# A nanobody on the strands of a TNase-like domain

A tyrosine lay at the heart of this site on a TNase-like domain-containing protein, offering a broad ring for a binder to lean on. The binder was a nanobody (VHH), numbered here sequentially along its chain. Every structure and binding outcome below was predicted by computation, not measured.

Target sequence: MADVIYGIVTEVIDGDTFKVKVYYQSANNKAKYGDNETVRIANIDAPEIPSAAGLRAKVHLENKLKGRNVRLEIQARDTYGRLVCKVRLA

Starting nanobody: QVQLQESGGGLVQPGGSLRLSCAASGFISSISVMRWYRQAPGEEREFVAFITTGSGTTNYADSVKGRFTISRDNGKNTLYLQMNSLKPEDTAVYFCVALTRNGDESWGQGTQVTVSS

Modelled complex:
Amino acid sequence: MADVIYGIVTEVIDGDTFKVKVYYQSANNKAKYGDNETVRIANIDAPEIPSAAGLRAKVHLENKLKGRNVRLEIQARDTYGRLVCKVRLA
Amino acid sequence: QVQLQESGGGLVQPGGSLRLSCAASGFISSISVMRWYRQAPGEEREFVAFITTGSGTTNYADSVKGRFTISRDNGKNTLYLQMNSLKPEDTAVYFCVALTRNGDESWGQGTQVTVSS
């Protein structure tokens, strides 16, 4: 089973990447995840910033997620240290 | 900017019930999740439960699941913890905690719950 954490989205970096303040993780996950994590949304590739399409994708993600509670199902940690996650609003 | 005040603590016999309240004031529109923590003497603070202000998603520590219920009164900006089937190990100071949309954290001063025969 994939690990699950909950957090509040504090900053959106681009159309597929955001920062989260983690406020819940199961006891089984506790040592693996910090209080603040960067999340890359699994299975999407947003256009690069600073292109117009990239900026629109960032604003779209901000409108959906910033300040909201998210449930993160963790798939992997990538080579940049980001959590690659399936994301749902909580 | 957010102030929290707990109430409803007290002395109760094992198997008894208490309902804790937490009144939120100040910039309460910024609150994104509300939580209960507890701390027994000589121990670290322990997560008890959370509820989100949007969808009302709840979660509980295993030690209280099935016995405690977290809820909110949206009209009164009040957080509740209904505690049933209380045990001596539930004895602690209970804290109301709010986390804002920006990730800022506010804590109340706590309310004592003592479960003893």
């Amino acid at each position: 089973m994939a690990d699950v954490i909950y957090g509040i989205v504090t900053e959106v970096i681009d159309g597929d990447t955001f920062k989260v303040k983690v406020y819940y993780q199961s006891a089984n996950n506790k040592a693996k995840y910090g209080d603040n994590e960067t999340v890359r949304i699994a299975n999407i590739d947003a256009p690069e910033i600073p292109s117009a399409a990239g900026l629109r994708a960032k604003v779209h993600l901000e409108n959906k997620l910033k300040g909201r509670n998210v449930r993160l199902e963790i798939q992997a940690r990538d080579t940049y240290g980001r959590l690659v996650c399936k994301v749902r609003l909580a | 900017q957010v102030q929290l005040q707990e109430s409803g603590g007290g002395l109760v016999q094992p198997g008894g019930s208490l309902r804790l309240s937490c009144a939120a004031s100040g910039f309460i529109s910024s609150i994104s999740v509300m939580r209960w923590y507890r701390q027994a003497p000589g121990e670290e603070r322990e997560f008890v439960a959370f509820i989100t202000t949007g969808s009302g998603t709840t979660n509980y520590a295993d030690s209280v699941k099935g016995r405690f219920t977290i809820s909110r009164d949206n009209g009164k900006n009040t957080l509740y913890l209904q505690m049933n089937s209380l045990k001596p190990e539930d004895t602690a100071v209970y804290f109301c905690v709010a986390l804002t949309r920006n990730g800022d954290e506010s804590w109340g001063q706590g309310t004592q719950v003592t479960v003893s025969s």

That tyrosine was the target's Y23, which shared a surface of strands with Y6, I8, K21, Y24, G67 and N69, bordered by A90 in a loop. Each candidate was built on and compared with the template, the best design up to that point.

## The aromatic patch and its neighbours

With F50→Y in place, the binder was predicted to fall far short of the template. The binder's F50, in CDR2, had rested against the target's Y6, Y23 and Y24, whereas the variant had no reliable placement. Tyrosine adds only a hydroxyl, which may have lacked room or a hydrogen-bond partner among those rings.

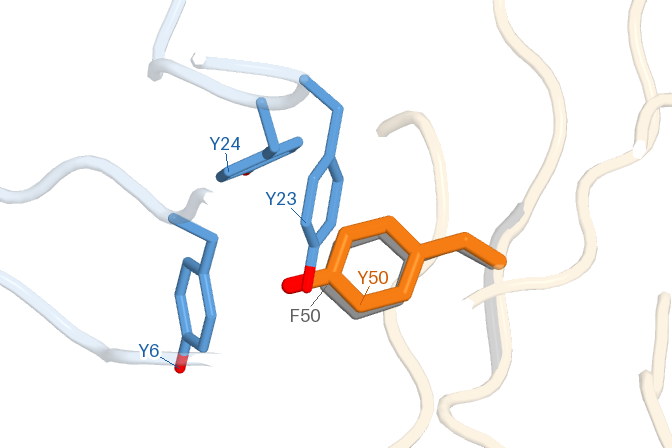
F50→Y laid onto the template's pose, with the old side chain gray, the new one orange and the target's Y6, Y23 and Y24 blue. Each close-up shows one of several predicted models, with close polar atoms joined by dashes; the description keeps to bonds found in a majority of the models.

The computed binding call for S32→E + N59→T + L99→D was a large loss. In CDR1, S32 had touched the target's I8 and hydrogen-bonded to N69 and the G67 backbone. N59 in CDR2 had met Y24, and L99 in CDR3 had met I8 and Y23. No dependable pose emerged. Two carboxylates beside the nonpolar I8 could have been costly, although no change was isolated.

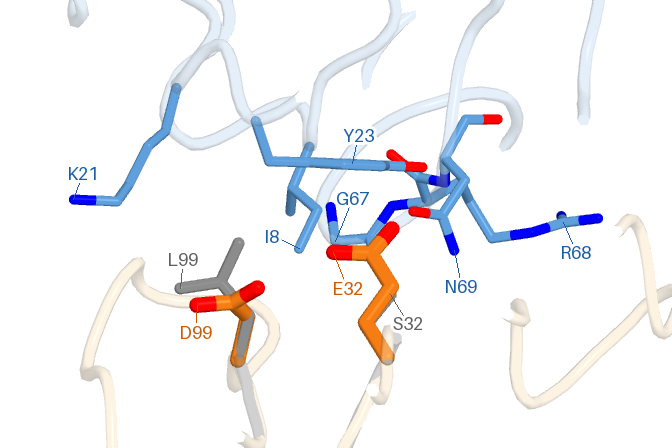
S32→E and L99→D laid onto the template's pose, near the target's I8, Y23, G67 and N69.

Predicted affinity after S32→N + F50→Y was sharply reduced. Asparagine lengthened the side chain facing the target's G67 and N69, but the complex was too uncertain to show its bonds. F50→Y had done comparable harm alone, so this said little about position 32.

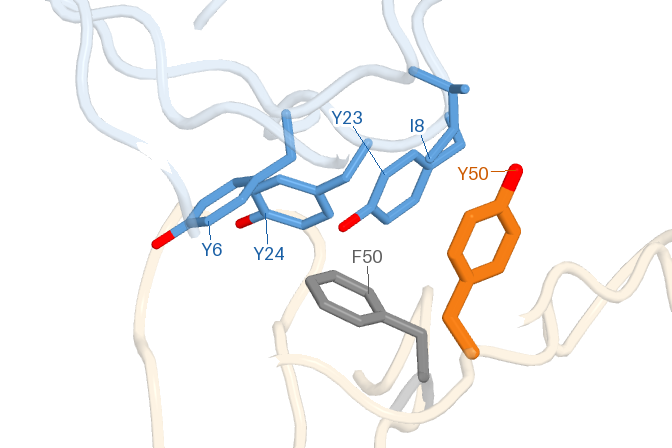
F50→Y beside the target's Y6, I8, Y23 and Y24.

Once V33→H + T100→L was in the sequence, expected affinity was much lower. V33 in CDR1 had nestled against the target's I8 and Y23, while T100 in CDR3 only grazed I8. The variant found no convincing fit, perhaps because a larger, polar ring had replaced the compact valine.

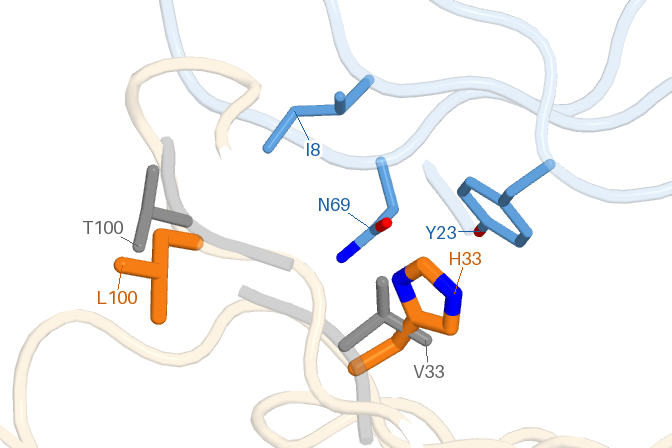
V33→H and T100→L near the target's I8, Y23 and N69.

With T52→A + S55→G + L99→V, the binder appeared in the prediction to underperform the template. In CDR2, T52 had lain against the target's N69, and S55 had hydrogen-bonded to the A90 backbone. All three side chains shrank, and glycine has no hydroxyl to offer, but without a trustworthy pose the cost could not be apportioned.

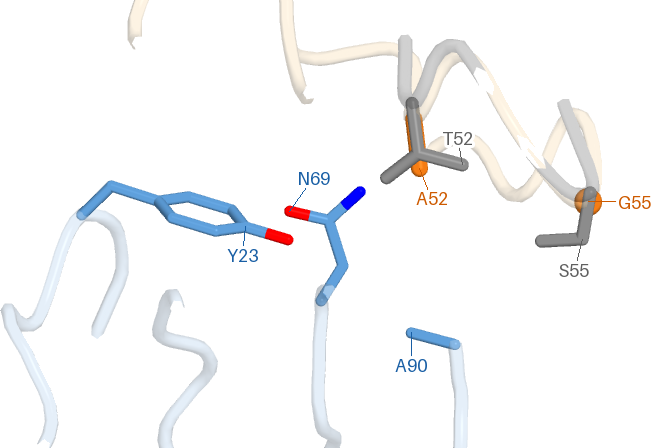
T52→A and S55→G near the target's Y23, N69 and A90.

The modelled call for V33→S was a large loss, and the binder's position became uncertain. Made alone, this change suggested that valine's methyl groups mattered: a small, polar serine would cover the target's I8 and Y23 poorly.

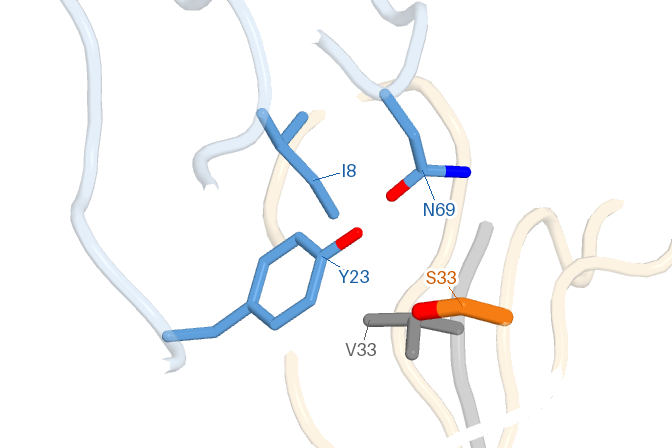
V33→S beside the target's I8, Y23 and N69.

Computed affinity after V33→P + T52→H + L99→S dropped steeply. Proline constrained the CDR1 backbone, histidine added bulk near the target's N69, and serine removed leucine's reach toward I8 and Y23. No credible complex remained to separate these effects.

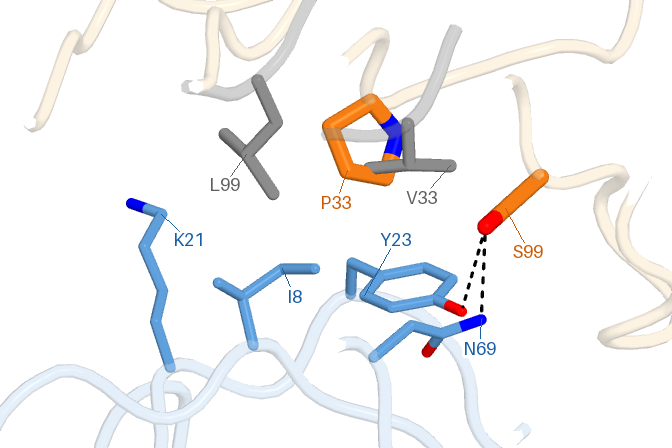
V33→P and L99→S near the target's I8, K21, Y23 and N69.

Once S32→V + T53→S was introduced, predicted affinity was lower. Valine lacked the hydroxyl that serine had presented near the target's G67 and N69, while T53 in CDR2 had made no lasting contact. The pose was unresolved, leaving the cause open.

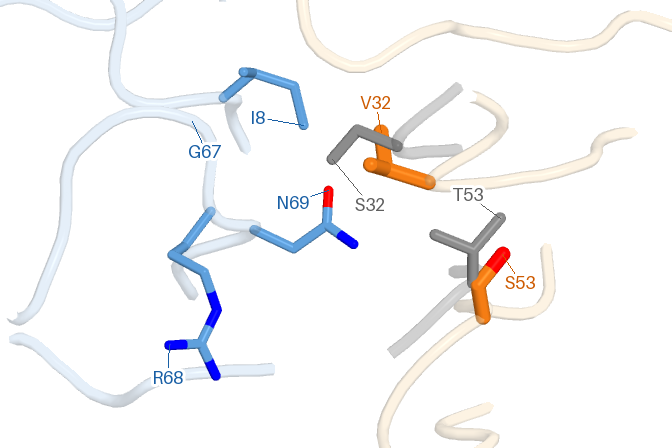
S32→V and T53→S near the target's I8, G67, R68 and N69.

Carrying V33→T + R35→K + F50→Y, the binder was expected to trail the template badly. All three original residues, including R35 in CDR1, had pressed on the target's Y23, and the variant could not be placed with confidence. Since F50→Y was present, the threonine and lysine could not be judged separately.

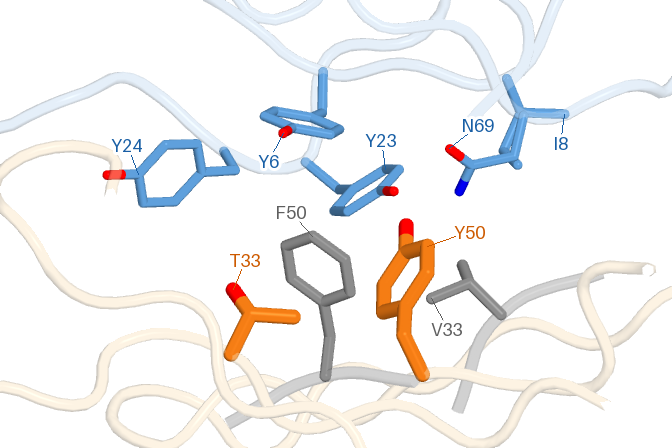
F50→Y and V33→T among the target's Y6, I8, Y23, Y24 and N69.

## The edge around N69

The predicted call for T52→L + T100→D was a loss. Leucine was longer than the threonine that had met the target's N69, and aspartate put a charge near I8. Either might have interfered, as no firm pose was available to distinguish them.

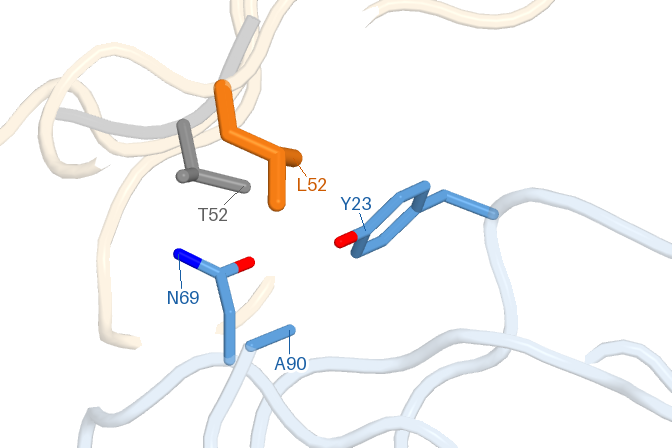
T52→L near the target's Y23, N69 and A90.

Modelled affinity after T52→V + L99→S improved, and this candidate became the template. Valine, shaped like threonine but with a methyl for the hydroxyl, kept the contact with the target's N69 and also reached A90. S99 gave up leucine's contact with Y23 and merely brushed I8, while the binder's G103 backbone gained a hydrogen bond to K21. A snugger CDR2 or a resettled CDR3 could each have contributed.

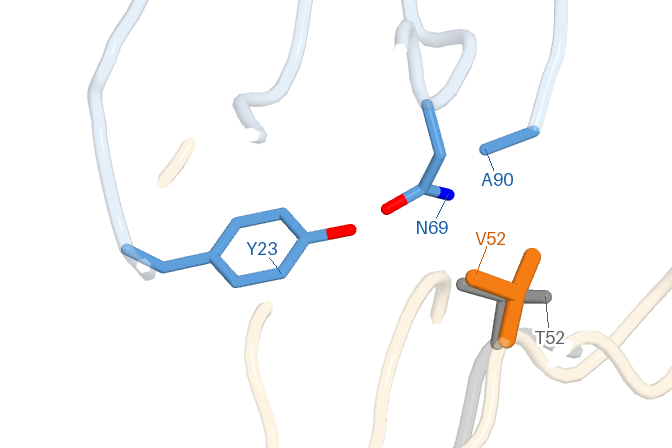
T52→V beside the target's Y23, N69 and A90.

Once S32→V was added, predicted affinity was higher, and the change was carried forward. In this template, serine had bonded to the target's N69 through both side chain and backbone. Valine kept the backbone bond and traded the other for contact with I8, apparently a worthwhile exchange. Its earlier loss had come alongside T53→S and on a different template, so its value seemed to depend on context.

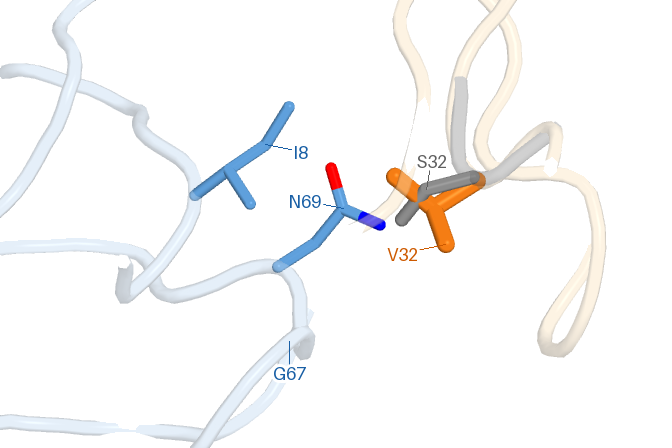
S32→V beside the target's I8, G67 and N69.

## CDR1 and the face over Y23

With I28→T in place, the binder was modelled as far weaker than the template. Neither residue at this CDR1 position held a persistent contact with the target, yet the pose moved and the binder's S55 lost its bond to the A90 backbone. Local contacts did not explain this, though isoleucine may have supported the loop's shape.

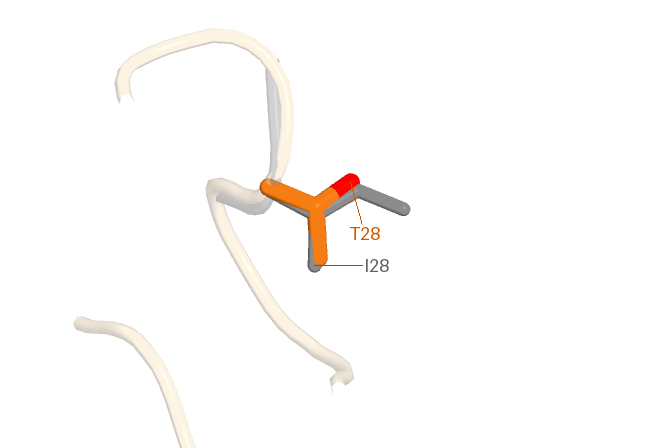
I28→T with the old binder laid onto the new pose, and no target residue near enough to be drawn.

The computed call for F50→W + S55→A was a large loss. Tryptophan still lay against the target's Y6, Y23 and Y24, but the binder's N59 no longer met Y24. Alanine, unable to make serine's hydrogen bond, only skimmed A90. The larger ring, the missing bond or both could have been responsible.

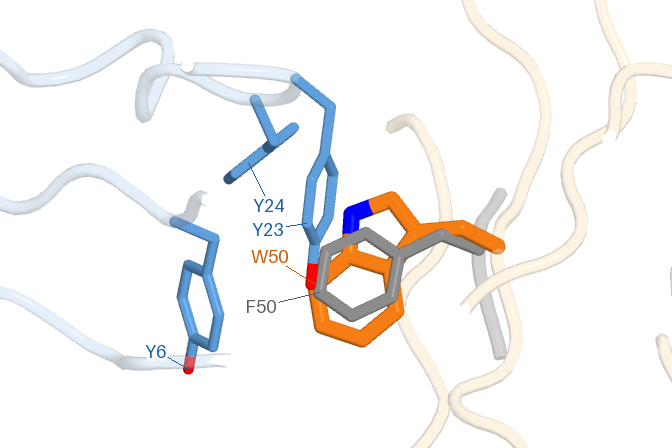
F50→W against the target's Y6, Y23 and Y24.

Expected affinity after F50→I was greatly reduced, with no well-defined complex. Isoleucine is hydrophobic but has no flat face for the target's Y6, Y23 and Y24. Taken with the tyrosine and tryptophan results, this suggested a need for phenylalanine's particular size and shape.

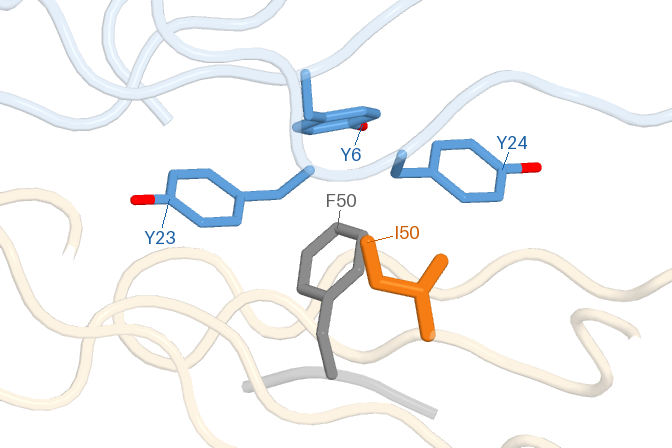
F50→I near the target's Y6, Y23 and Y24.

Once V32→Q + R35→I + S99→V was in the sequence, computed affinity was higher, giving a new template. Glutamine retained the contact with the target's I8 and the backbone bond to N69. I35 stayed against Y23 but lost the hydrogen bond that arginine had made to its backbone, which the binder's framework Y37 now supplied. V99 lightly touched I8, K21 and Y23.

In CDR3, G103 lost its bond to the target's K21, while E105 came to lie against that lysine and formed a salt bridge. Removing arginine's bulk and charge may have allowed this rearrangement, but the gain belonged to the changes as a group.

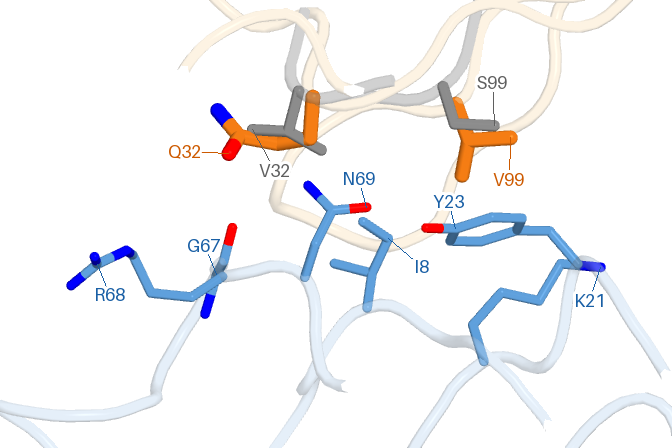
V32→Q and S99→V near the target's I8, K21, Y23 and N69.

With I35→D, the binder was predicted to lag far behind the template, which was therefore kept. The isoleucine had covered the target's Y23, and the variant had no secure pose. Arginine and isoleucine both offer hydrocarbon to a ring, whereas a short carboxylate offers little and is probably costly to bury.

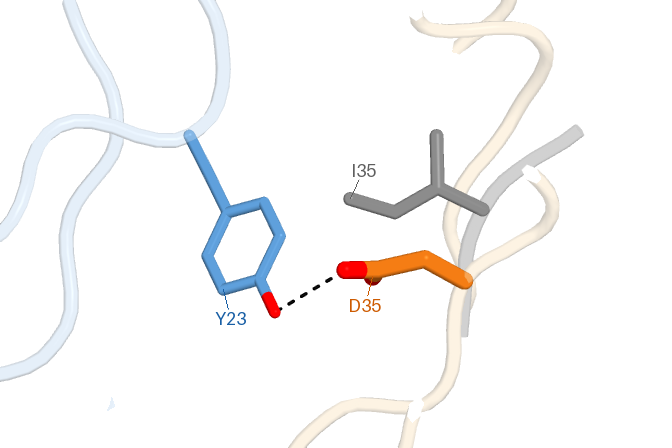
I35→D beside the target's Y23.

## The interface as a whole

The best design came from V32→Q + R35→I + S99→V and differed from the start by S32→Q + R35→I + T52→V + L99→V. It was predicted to bind far better than the starting nanobody, with a confidently modelled interface.

Final nanobody: QVQLQESGGGLVQPGGSLRLSCAASGFISSIQVMIWYRQAPGEEREFVAFIVTGSGTTNYADSVKGRFTISRDNGKNTLYLQMNSLKPEDTAVYFCVAVTRNGDESWGQGTQVTVSS

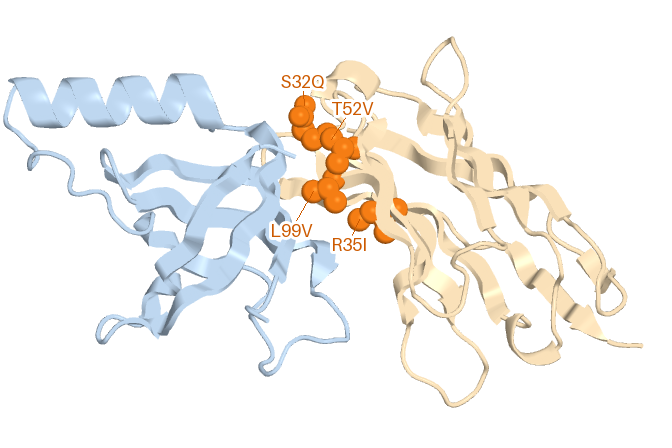
The final complex, with the target pale blue, the binder pale orange and side chains that differ from the start as orange spheres.

The predictions favored a close, nonpolar cover for the target's tyrosines: the binder's F50 against Y6, Y23 and Y24, V33 and I35 on Y23, and framework F47 on Y24. At the edge, they favored designs with a compact valine at 52 beside N69. Position 32 accepted valine or glutamine, each touching I8 while its backbone bonded to N69, and position 99 did not need a large side chain.

Around that core, the favored design used the binder's Y37 and S55 hydroxyls to bond to the target backbone at Y23 and A90, placed R101 against G67, and paired the acidic E105 with K21. These residues were never varied alone, so their individual worth remained uncertain.

The clearest things to avoid, according to the predictions, were tyrosine or isoleucine at binder position 50, serine at 33, aspartate at 35, and threonine in place of I28, even though that residue had no steady contact with the target.